Mutations in a nanobody directed at an H-type lectin domain

The site considered here poses a problem of mixed chemistry: it is a glycine-rich loop and an adjoining strand, in which charged side chains and exposed backbone lie among nonpolar groups. A binder has to cover this surface while compensating the polar atoms that it removes from water. The target is an H-type lectin domain-containing protein from an Acidobacteriota bacterium, and the binder is a 119-residue nanobody (VHH). All structures and binding effects described here are computed, and none is measured.

Target sequence, possibly one domain of the full protein: MRIENGRYSAGEFHERWGLVEGGLSRKRIFTDKINFSGPFENPPKVLIAISGFDISDAGVSFRSSFDVQAAHITAEGFTVQFNAYEASRVRSLTVDWLAIGA

Starting nanobody: QVQLVESGGGLVQAGGSLRLSCGASGTTFILDSMGWYRQASGKQRELVASIAIDGSTLYADSVKGRFTISRDNAKNTVYLQMNSLKPEDTAVYYCKAIWYTDDDIDLYWGQGTQVTVSS

In silico complex, binder last:
């Protein structure tokens, strides 16, 4: 059993960030790639959790709705995906992740 | 492929005004968000203002009351009216446009236009 963990943070200074703009009823997404320090024998199980966030006031709407996921998990890494919903204005997210496999 | 072209930058005295324009070409859809970022020499790029397809706006605190963003959806064009300009507004101004999809994001940047405010 091999365990690898990490911390990933991104926000409005990233040139591909689109989670501050728009109070749209459409899902808004930010993605980036996380590489493991070395490959697992097979794609591991990955747990990911928000450990920090910075959000802006959305005017008269007080609802903020956002989450994270680990997608496209391979032996070499995975895609971290941040999702913002409704009129949420997300300035940054920080996640901790844990990969467990062989 | 979508291309963004900025215009309207230049040199202006403090207290003056400029109007920036940014047109999008190479698309048949109306962009979900259009807006402006700026980058002063030696600093991080920062959001100045943005406007969504439904007309909702966002301004940086440093420009509220002085700058006004607007858009023409039929032309996929965004405008930034900059009044009461200060030397601190000196930067390269970049147009940014976003089209959100169900499972990804299409994000476009312009080449930038220089705004220089002399005292």
């Amino acid at each position: 059993m091999r365990i690898e963990n990490g911390r990933y943070s991104a926000g409005e200074f990233h040139e591909r960030w689109g989670l501050v703009e728009g109070g749209l009823s459409r899902k808004r997404i930010f993605t980036d790639k996380i590489n493991f320090s070395g490959p697992f024998e097979n794609p591991p199980k990955v747990l990911i959790a928000i450990s920090g966030f910075d959000i802006s006031d959305a005017g008269v709407s007080f609802r903020s709705s956002f989450d994270v996921q680990a997608a496209h998990i391979t032996a070499e890494g995975f895609t971290v995906q941040f999702n913002a919903y409704e009129a949420s204005r997300v300035r940054s997210l920080t996640v901790d992740w844990l990969a467990i496999g062989a | 492929q979508v291309q963004l072209v900025e215009s309207g930058g230049g040199l202006v005295q403090a207290g003056g005004s400029l109007r920036l324009s940014c047109g999008a070409s190479g698309t048949t859809f109306i962009l979900d968000s259009m807006g402006w970022y700026r980058q002063a020499s030696g600093k991080q790029r920062e959001l100045v203002a943005s406007i969504a397809i439904d007309g909702s706006t966002l301004y940086a605190d440093s420009v509220k009351g002085r700058f006004t963003i607007s858009r023409d959806n039929a032309k996929n064009t965004v405008y930034l009216q900059m009044n009461s300009l200060k030397p601190e507004d000196t930067a390269v101004y970049y147009c940014k446009a976003i089209w959100y999809t169900d499972d990804d994001i299409d994000l476009y940047w312009g080449q930038g236009t220089q705004v220089t405010v002399s005292s």

Residues are numbered sequentially along each chain, without an antibody numbering scheme. In the starting model, the nanobody's Tyr37 and Lys96 bond to target Glu21, its Asp32 pairs with target Arg26, and its CDR3 loop runs along the site. Mutations are always in the nanobody. Each round is compared with the current lead, initially the starting design.

1. Consider aspartate 54 to asparagine, in CDR2. It is predicted to hurt binding severely, and the starting design remains the lead. Asp54 only grazes target Gly23, yet replacing its carboxylate with a neutral amide leaves the variant without a reliable placement on the target. So slight a contact does not explain the loss.

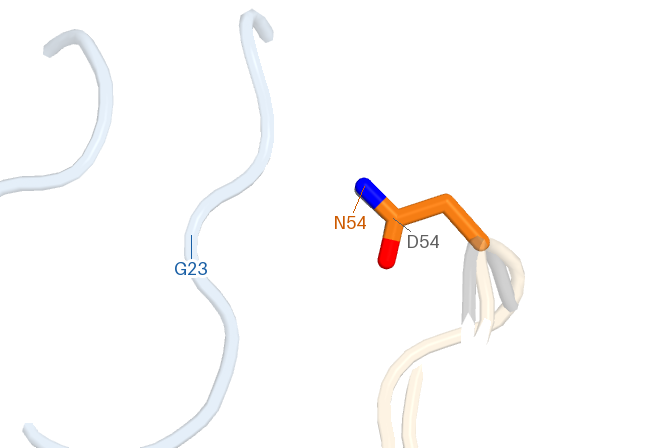
Aspartate 54 to asparagine near target Gly23, with the variant overlaid on the earlier pose; in the close-ups, the old side chain is gray, the new one orange and target residues blue. Throughout, dashed lines are the polar contacts of just the one model drawn; the description keeps to bonds found in a majority of the models.

2. Combining aspartate 32 to phenylalanine, tyrosine 100 to threonine and leucine 107 to asparagine produces much looser predicted binding than the current lead, which is kept. In the lead, Asp32 of CDR1 forms a salt bridge with target Arg26. In CDR3, Tyr100 hydrogen-bonds to the backbone of target Gly18 and Glu21 and lies against Leu24, Arg26 and Arg28, while Leu107 rests on target Arg16. The variant gives up a charge, a long aromatic side chain and a nonpolar one, and has no dependable pose. Their separate costs are unknown.

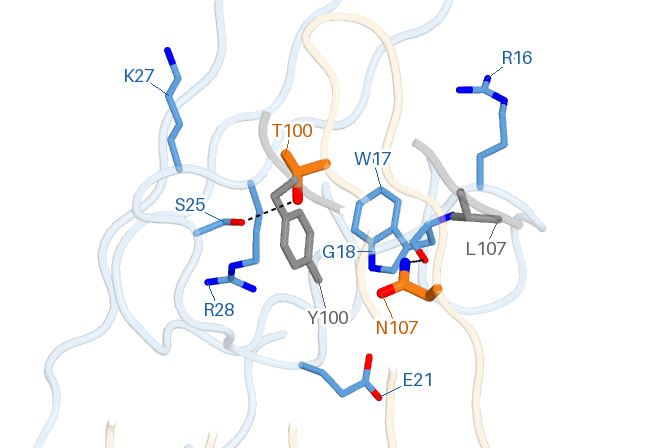
Tyrosine 100 to threonine and leucine 107 to asparagine, with target residues including Arg16, Gly18, Glu21 and Arg28.

3. The variant with serine 33 to glycine, serine 50 to lysine and leucine 58 to tryptophan is predicted to be strongly affinity-lowering and is discarded. In the lead, Ser33 of CDR1 lightly touches target Glu21; in CDR2, Ser50 sits against Glu21 and Leu58 against target Val20 and Arg89. No convincing complex emerges for the variant. Lysine might appear to suit a neighboring glutamate, but the nanobody's Lys96 already supplies that partner, and the larger side chains may crowd the interface.

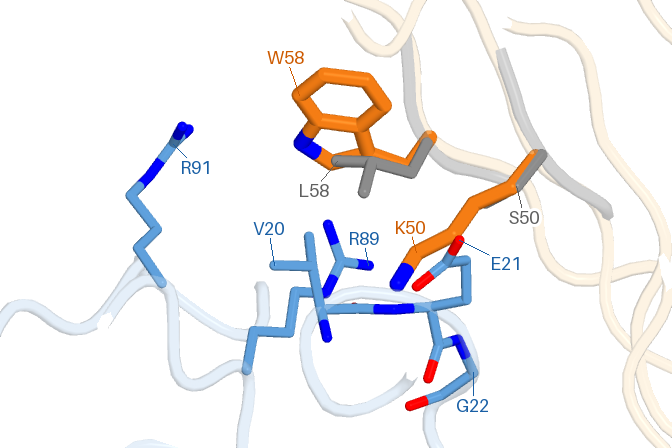
Leucine 58 to tryptophan and serine 50 to lysine, overlaid on the earlier pose near target Val20, Glu21 and Arg89.

4. Next comes isoleucine 105 to glutamine, in CDR3. It is predicted to help binding, and the variant becomes the current lead. Isoleucine makes only marginal contact with target Gly18 and Ile29, whereas glutamine hydrogen-bonds to the backbone of target Arg16 and Gly18. Nearby, the nanobody's Ile98 gains contact with Gly18, and its Asp104 now touches and hydrogen-bonds to target Thr31. A longer side chain without branching near the backbone probably reaches the target better and helps seat the loop.

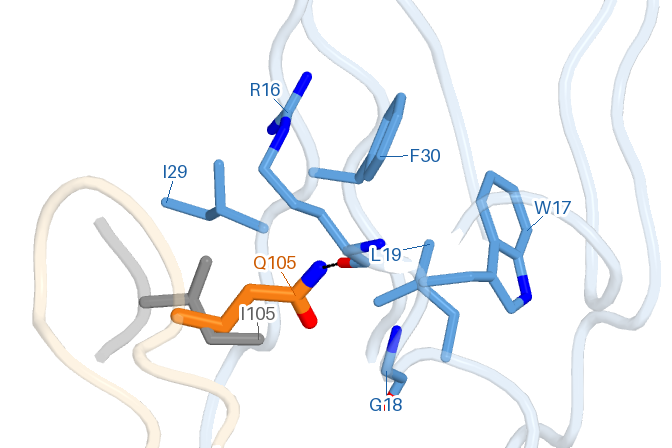
Isoleucine 105 to glutamine beside target Arg16, Gly18, Ile29 and Phe30.

5. Compared with the current lead, threonine 57 to isoleucine, tyrosine 100 to leucine and leucine 107 to glycine together give far weaker predicted binding and are not retained. Thr57 of CDR2 scarcely meets target Arg89, but Tyr100 bonds to the target loop and Leu107 covers target Arg16 and Trp17. The variant cannot be placed with confidence. Losing the tyrosine hydroxyl and the whole side chain at 107 is a plausible cause, although no mutation is isolated here.

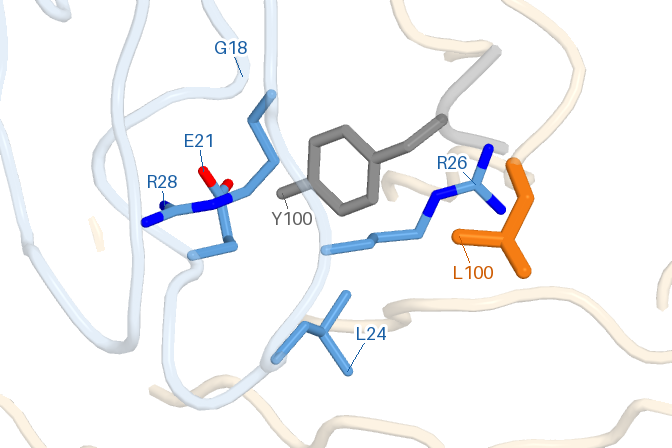
Tyrosine 100 to leucine, overlaid on the earlier pose among target Gly18, Glu21, Leu24, Arg26 and Arg28.

6. The variant with leucine 58 to aspartate and glutamine 105 to serine is classed as affinity-lowering in the prediction, so the lead stands. Asp58 stays against target Arg89 and adds a salt bridge to it. Ser105 bonds to the backbone of target Ile29 in place of glutamine's bonds to Arg16 and Gly18, and the nanobody's Asp104 loses its close fit against target Thr31. The new salt bridge apparently fails to offset the losses, perhaps because exposed charges are already well solvated.

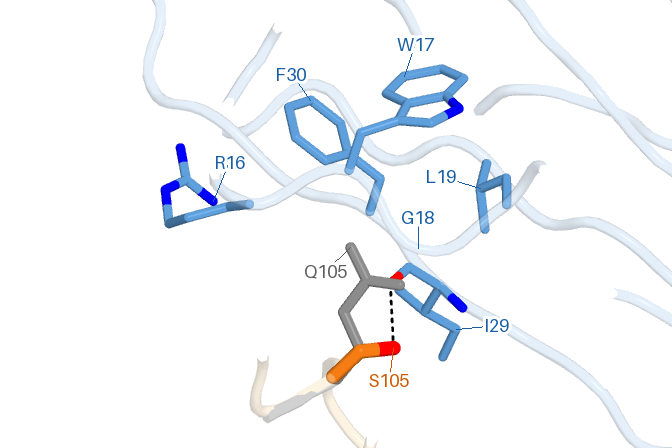
Glutamine 105 to serine with target Arg16, Gly18 and Ile29.

7. Take aspartate 54 to serine, aspartate 104 to serine and glutamine 105 to phenylalanine. Together they are predicted to hurt binding greatly and are dropped. The mutations remove the carboxylate that bonds to target Thr31 and the amide that bonds to target Arg16 and Gly18, and no credible pose results. Since changing Asp54 alone is damaging in round 1, the CDR3 mutations need not be responsible.

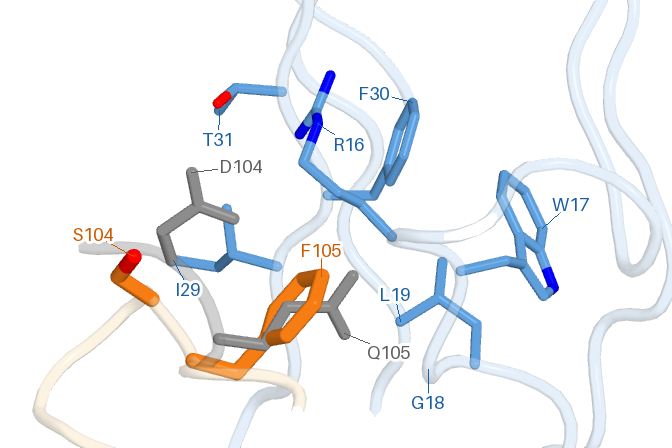
Glutamine 105 to phenylalanine and aspartate 104 to serine, overlaid on the earlier pose near target Arg16, Gly18 and Thr31.

8. Serine 50 to alanine with leucine 58 to valine yields looser predicted binding than the current lead, which is retained. Locally little seems amiss: Ala50 sits more closely against target Glu21 than serine does in this lead, Val58 still meets target Arg89, and the nanobody's Ser56 gains a bond to the backbone of target Gly23. In CDR3, however, Asp104 loses target Thr31 and Gln105 loses its bond to target Gly18. The CDR2 changes may shift the nanobody at the expense of these distant contacts.

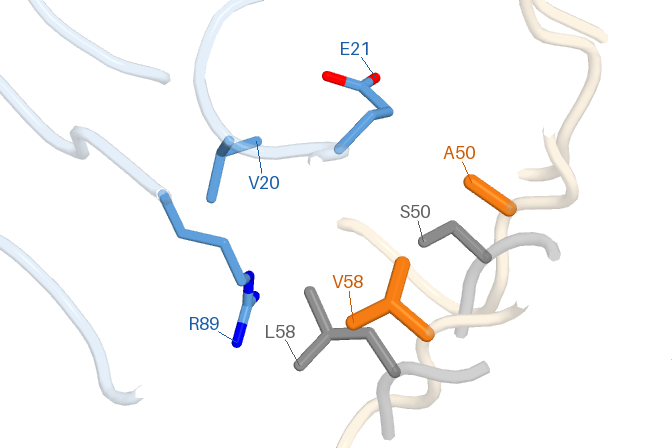
Leucine 58 to valine and serine 50 to alanine near target Val20, Glu21 and Arg89.

9. The threonine 57 to phenylalanine variant is predicted to be roughly affinity-preserving and does not replace the lead. Both side chains merely brush target Arg89, although the nanobody's Ser50 moves closer to target Glu21. The ring seems to find little surface to cover at this peripheral position.

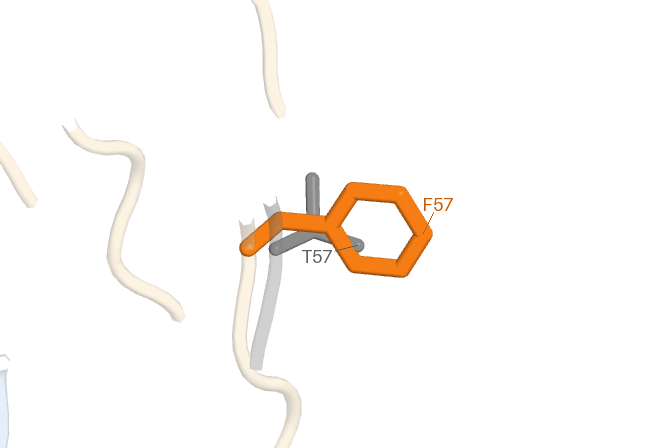
Threonine 57 to phenylalanine, with no target residue near enough to be drawn.

10. Now consider tyrosine 100 to leucine alone. It is predicted to hurt binding and is not adopted. Leucine keeps the main-chain hydrogen bond to target Arg26 and contact with Arg26 and Arg28, but loses Leu24 and the bonds to the Gly18 and Glu21 backbone. The nanobody's Asp104 also releases target Thr31, and Gln105 exchanges its bond to Gly18 for one to Ile29. Tyrosine probably suits this position because its ring lies against the arginines while its hydroxyl reaches the loop. The larger loss in round 5 suggests an added cost from the other mutations there.

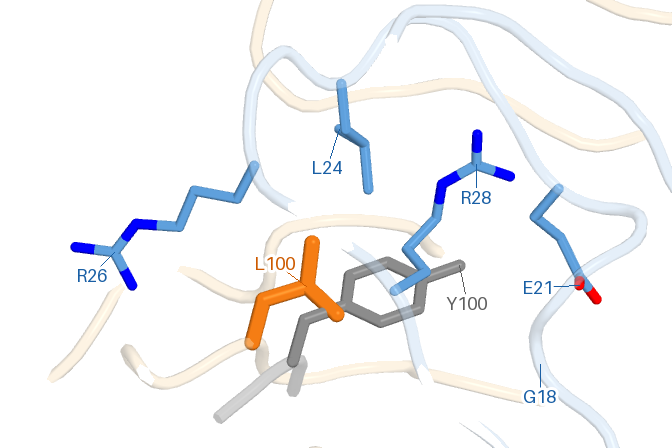
Tyrosine 100 to leucine with target Gly18, Glu21, Leu24, Arg26 and Arg28.

11. Aspartate 103 to glutamate with leucine 107 to valine, both in CDR3, produces much tighter predicted binding than the current lead, and both are carried forward. Glu103, like aspartate, only skims target Ile29 and Thr31. Val107 keeps contact with target Arg16 but gives up Trp17. The gains appear at the nanobody's Gln105, which settles against target Gly18 and forms a backbone-to-backbone hydrogen bond with Ile29. CDR3 may now align better with the target strand, but neither mutation can be credited separately.

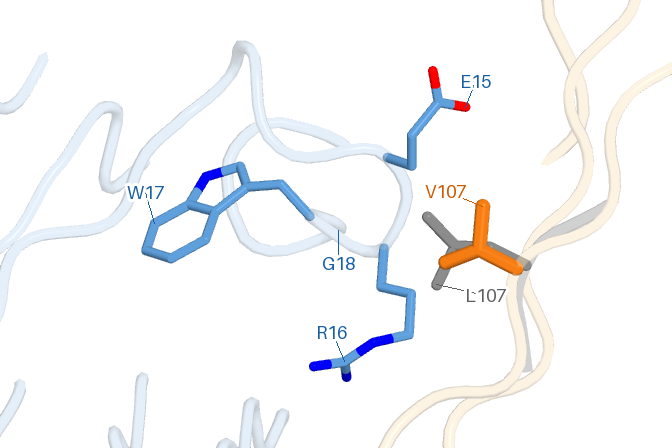
Leucine 107 to valine near target Glu15, Arg16, Trp17 and Gly18.

12. The isoleucine 98 to aspartate variant is computed to be strongly affinity-lowering and is set aside. Ile98, in CDR3, lies against target Gly18 and Glu21; aspartate instead puts a negative charge beside that glutamate. The nanobody's Tyr100 loses its bond to the Glu21 backbone and Asp104 its bonds to target Thr31, although Asp32 gains contact with target Arg26. Repulsion and lost nonpolar contact are the likely causes.

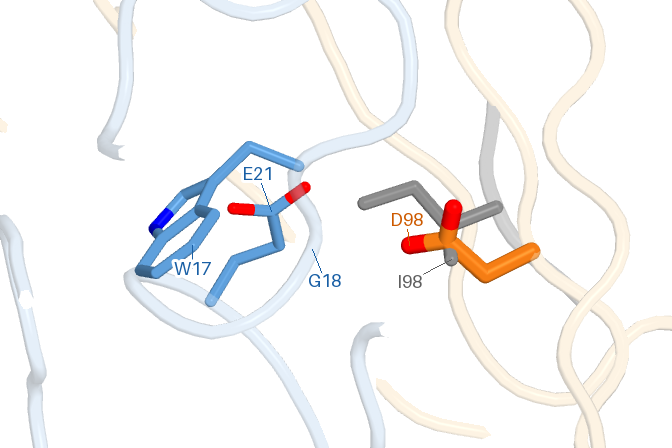
Isoleucine 98 to aspartate beside target Trp17, Gly18 and Glu21.

13. Consider serine 56 to leucine, isoleucine 98 to lysine and aspartate 104 to asparagine. They are predicted to hurt binding severely, and the lead is unchanged. Ser56, in CDR2, has no persistent target contact, whereas Ile98 covers target Gly18 and Glu21, and Asp104 bonds to both the backbone and side chain of target Thr31. The variant has no trustworthy pose. Together with round 12, this suggests that position 98 accepts neither charge, though the accompanying mutations leave the case against lysine uncertain.

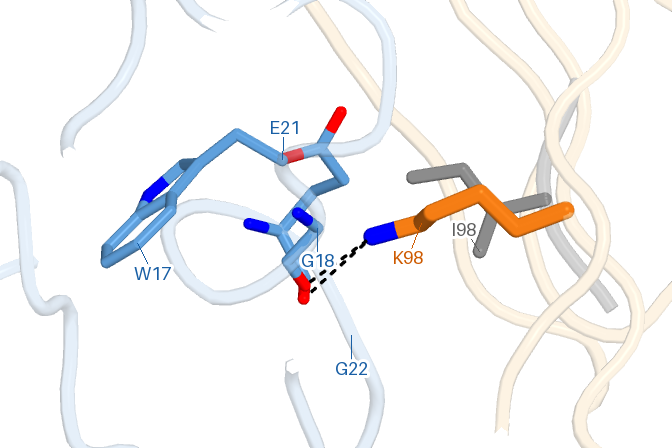
Isoleucine 98 to lysine near target Trp17, Gly18, Glu21 and Gly22.

14. Serine 56 to asparagine gives predicted binding about equivalent to that of the current lead, which stays in place. Where serine makes no lasting contact, asparagine just reaches target Gly22, Gly23 and Arg89. Such glancing contacts apparently add little.

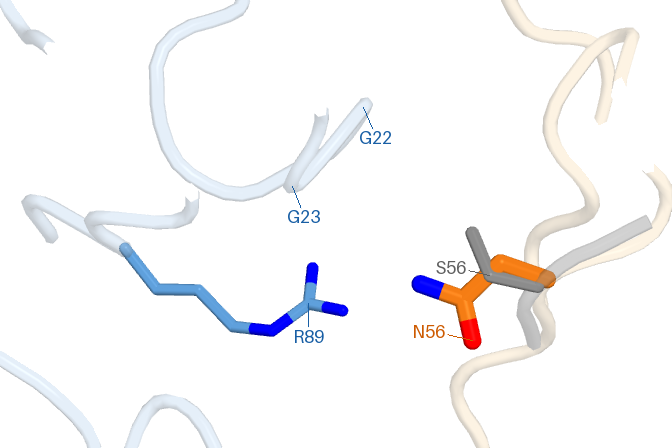
Serine 56 to asparagine near target Gly22, Gly23 and Arg89.

15. The variant with serine 56 to asparagine, glutamine 105 to leucine and aspartate 106 to tyrosine is predicted to be affinity-enhancing and becomes the current lead. Leu105 forfeits glutamine's bonds to target Arg16 and Gly18, but keeps the backbone bond with Ile29 and contact with Gly18, Ile29 and Phe30, and adds Leu19. Asn56 only brushes target Val60, and neither residue at 106 steadily touches the target. Better nonpolar contact at 105 is a reasonable inference, given that Asn56 alone has little effect, but an indirect contribution from Tyr106 remains possible.

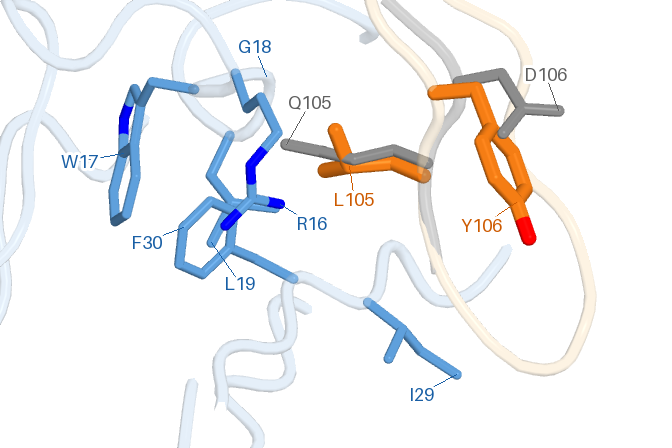
Glutamine 105 to leucine and aspartate 106 to tyrosine, with target Gly18, Leu19, Ile29 and Phe30.

16. Finally, take alanine 52 to phenylalanine with tyrosine 100 to aspartate. The pair is predicted to hurt binding greatly and is not kept. Ala52, in CDR2, fits against target Leu24, while Tyr100 bonds to the target loop and contacts Gly22, Arg26 and Arg28. The variant finds no well-defined pose. Phenylalanine may be too large for its space, and aspartate, though opposite in charge to the arginines, lacks tyrosine's ring and reach.

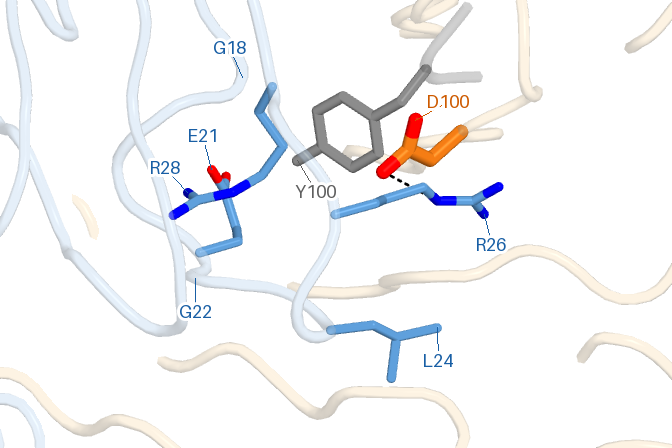
Tyrosine 100 to aspartate among target Gly18, Glu21, Gly22, Arg26 and Arg28.

The best design overall is the lead from round 15, which differs from the start by Asn56, Glu103, Leu105, Tyr106 and Val107. Its interface is modelled with confidence, and its predicted binding is far better than that of the starting nanobody.

Final sequence: QVQLVESGGGLVQAGGSLRLSCGASGTTFILDSMGWYRQASGKQRELVASIAIDGNTLYADSVKGRFTISRDNAKNTVYLQMNSLKPEDTAVYYCKAIWYTDEDLYVYWGQGTQVTVSS

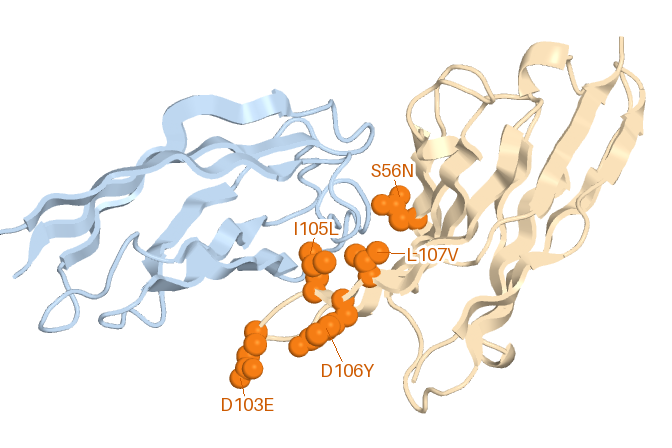
The final complex, with the target in pale blue, the nanobody in pale orange and side chains that differ from the start as orange spheres.

The predictions favor a binder whose CDR3 bridges the target's glycine-rich loop and the strand from Arg28 to Thr31. They favor tyrosine at nanobody position 100, bonded to the loop backbone and lying against target Arg26 and Arg28, and nonpolar isoleucine at 98, over target Gly18 and Glu21. At 105, glutamine improves on isoleucine, and leucine appears in the best design; both reach target Gly18, Ile29 and Phe30 when the main chain pairs with Ile29. Asp104 supplies hydrogen bonds to target Thr31, and a compact valine at 107 covers target Arg16.

Around this core, the favored models keep the nanobody's Tyr37 and Lys96 as partners for target Glu21, small residues at 50 and 52, leucine at 58 against target Arg89, and the framework contacts of Gln44 with target Phe13 and Trp109 with the Glu15 backbone. These assignments rest on contacts or combined mutations rather than isolated tests. The predictions disfavor a negative charge beside target Glu21, replacement of Tyr100, and loss of Asp54, whose role is unexplained. Added bulk at the peripheral positions 56 and 57 brings no predicted benefit by itself, and variants that gain a contact elsewhere while loosening CDR3 are predicted to bind less well.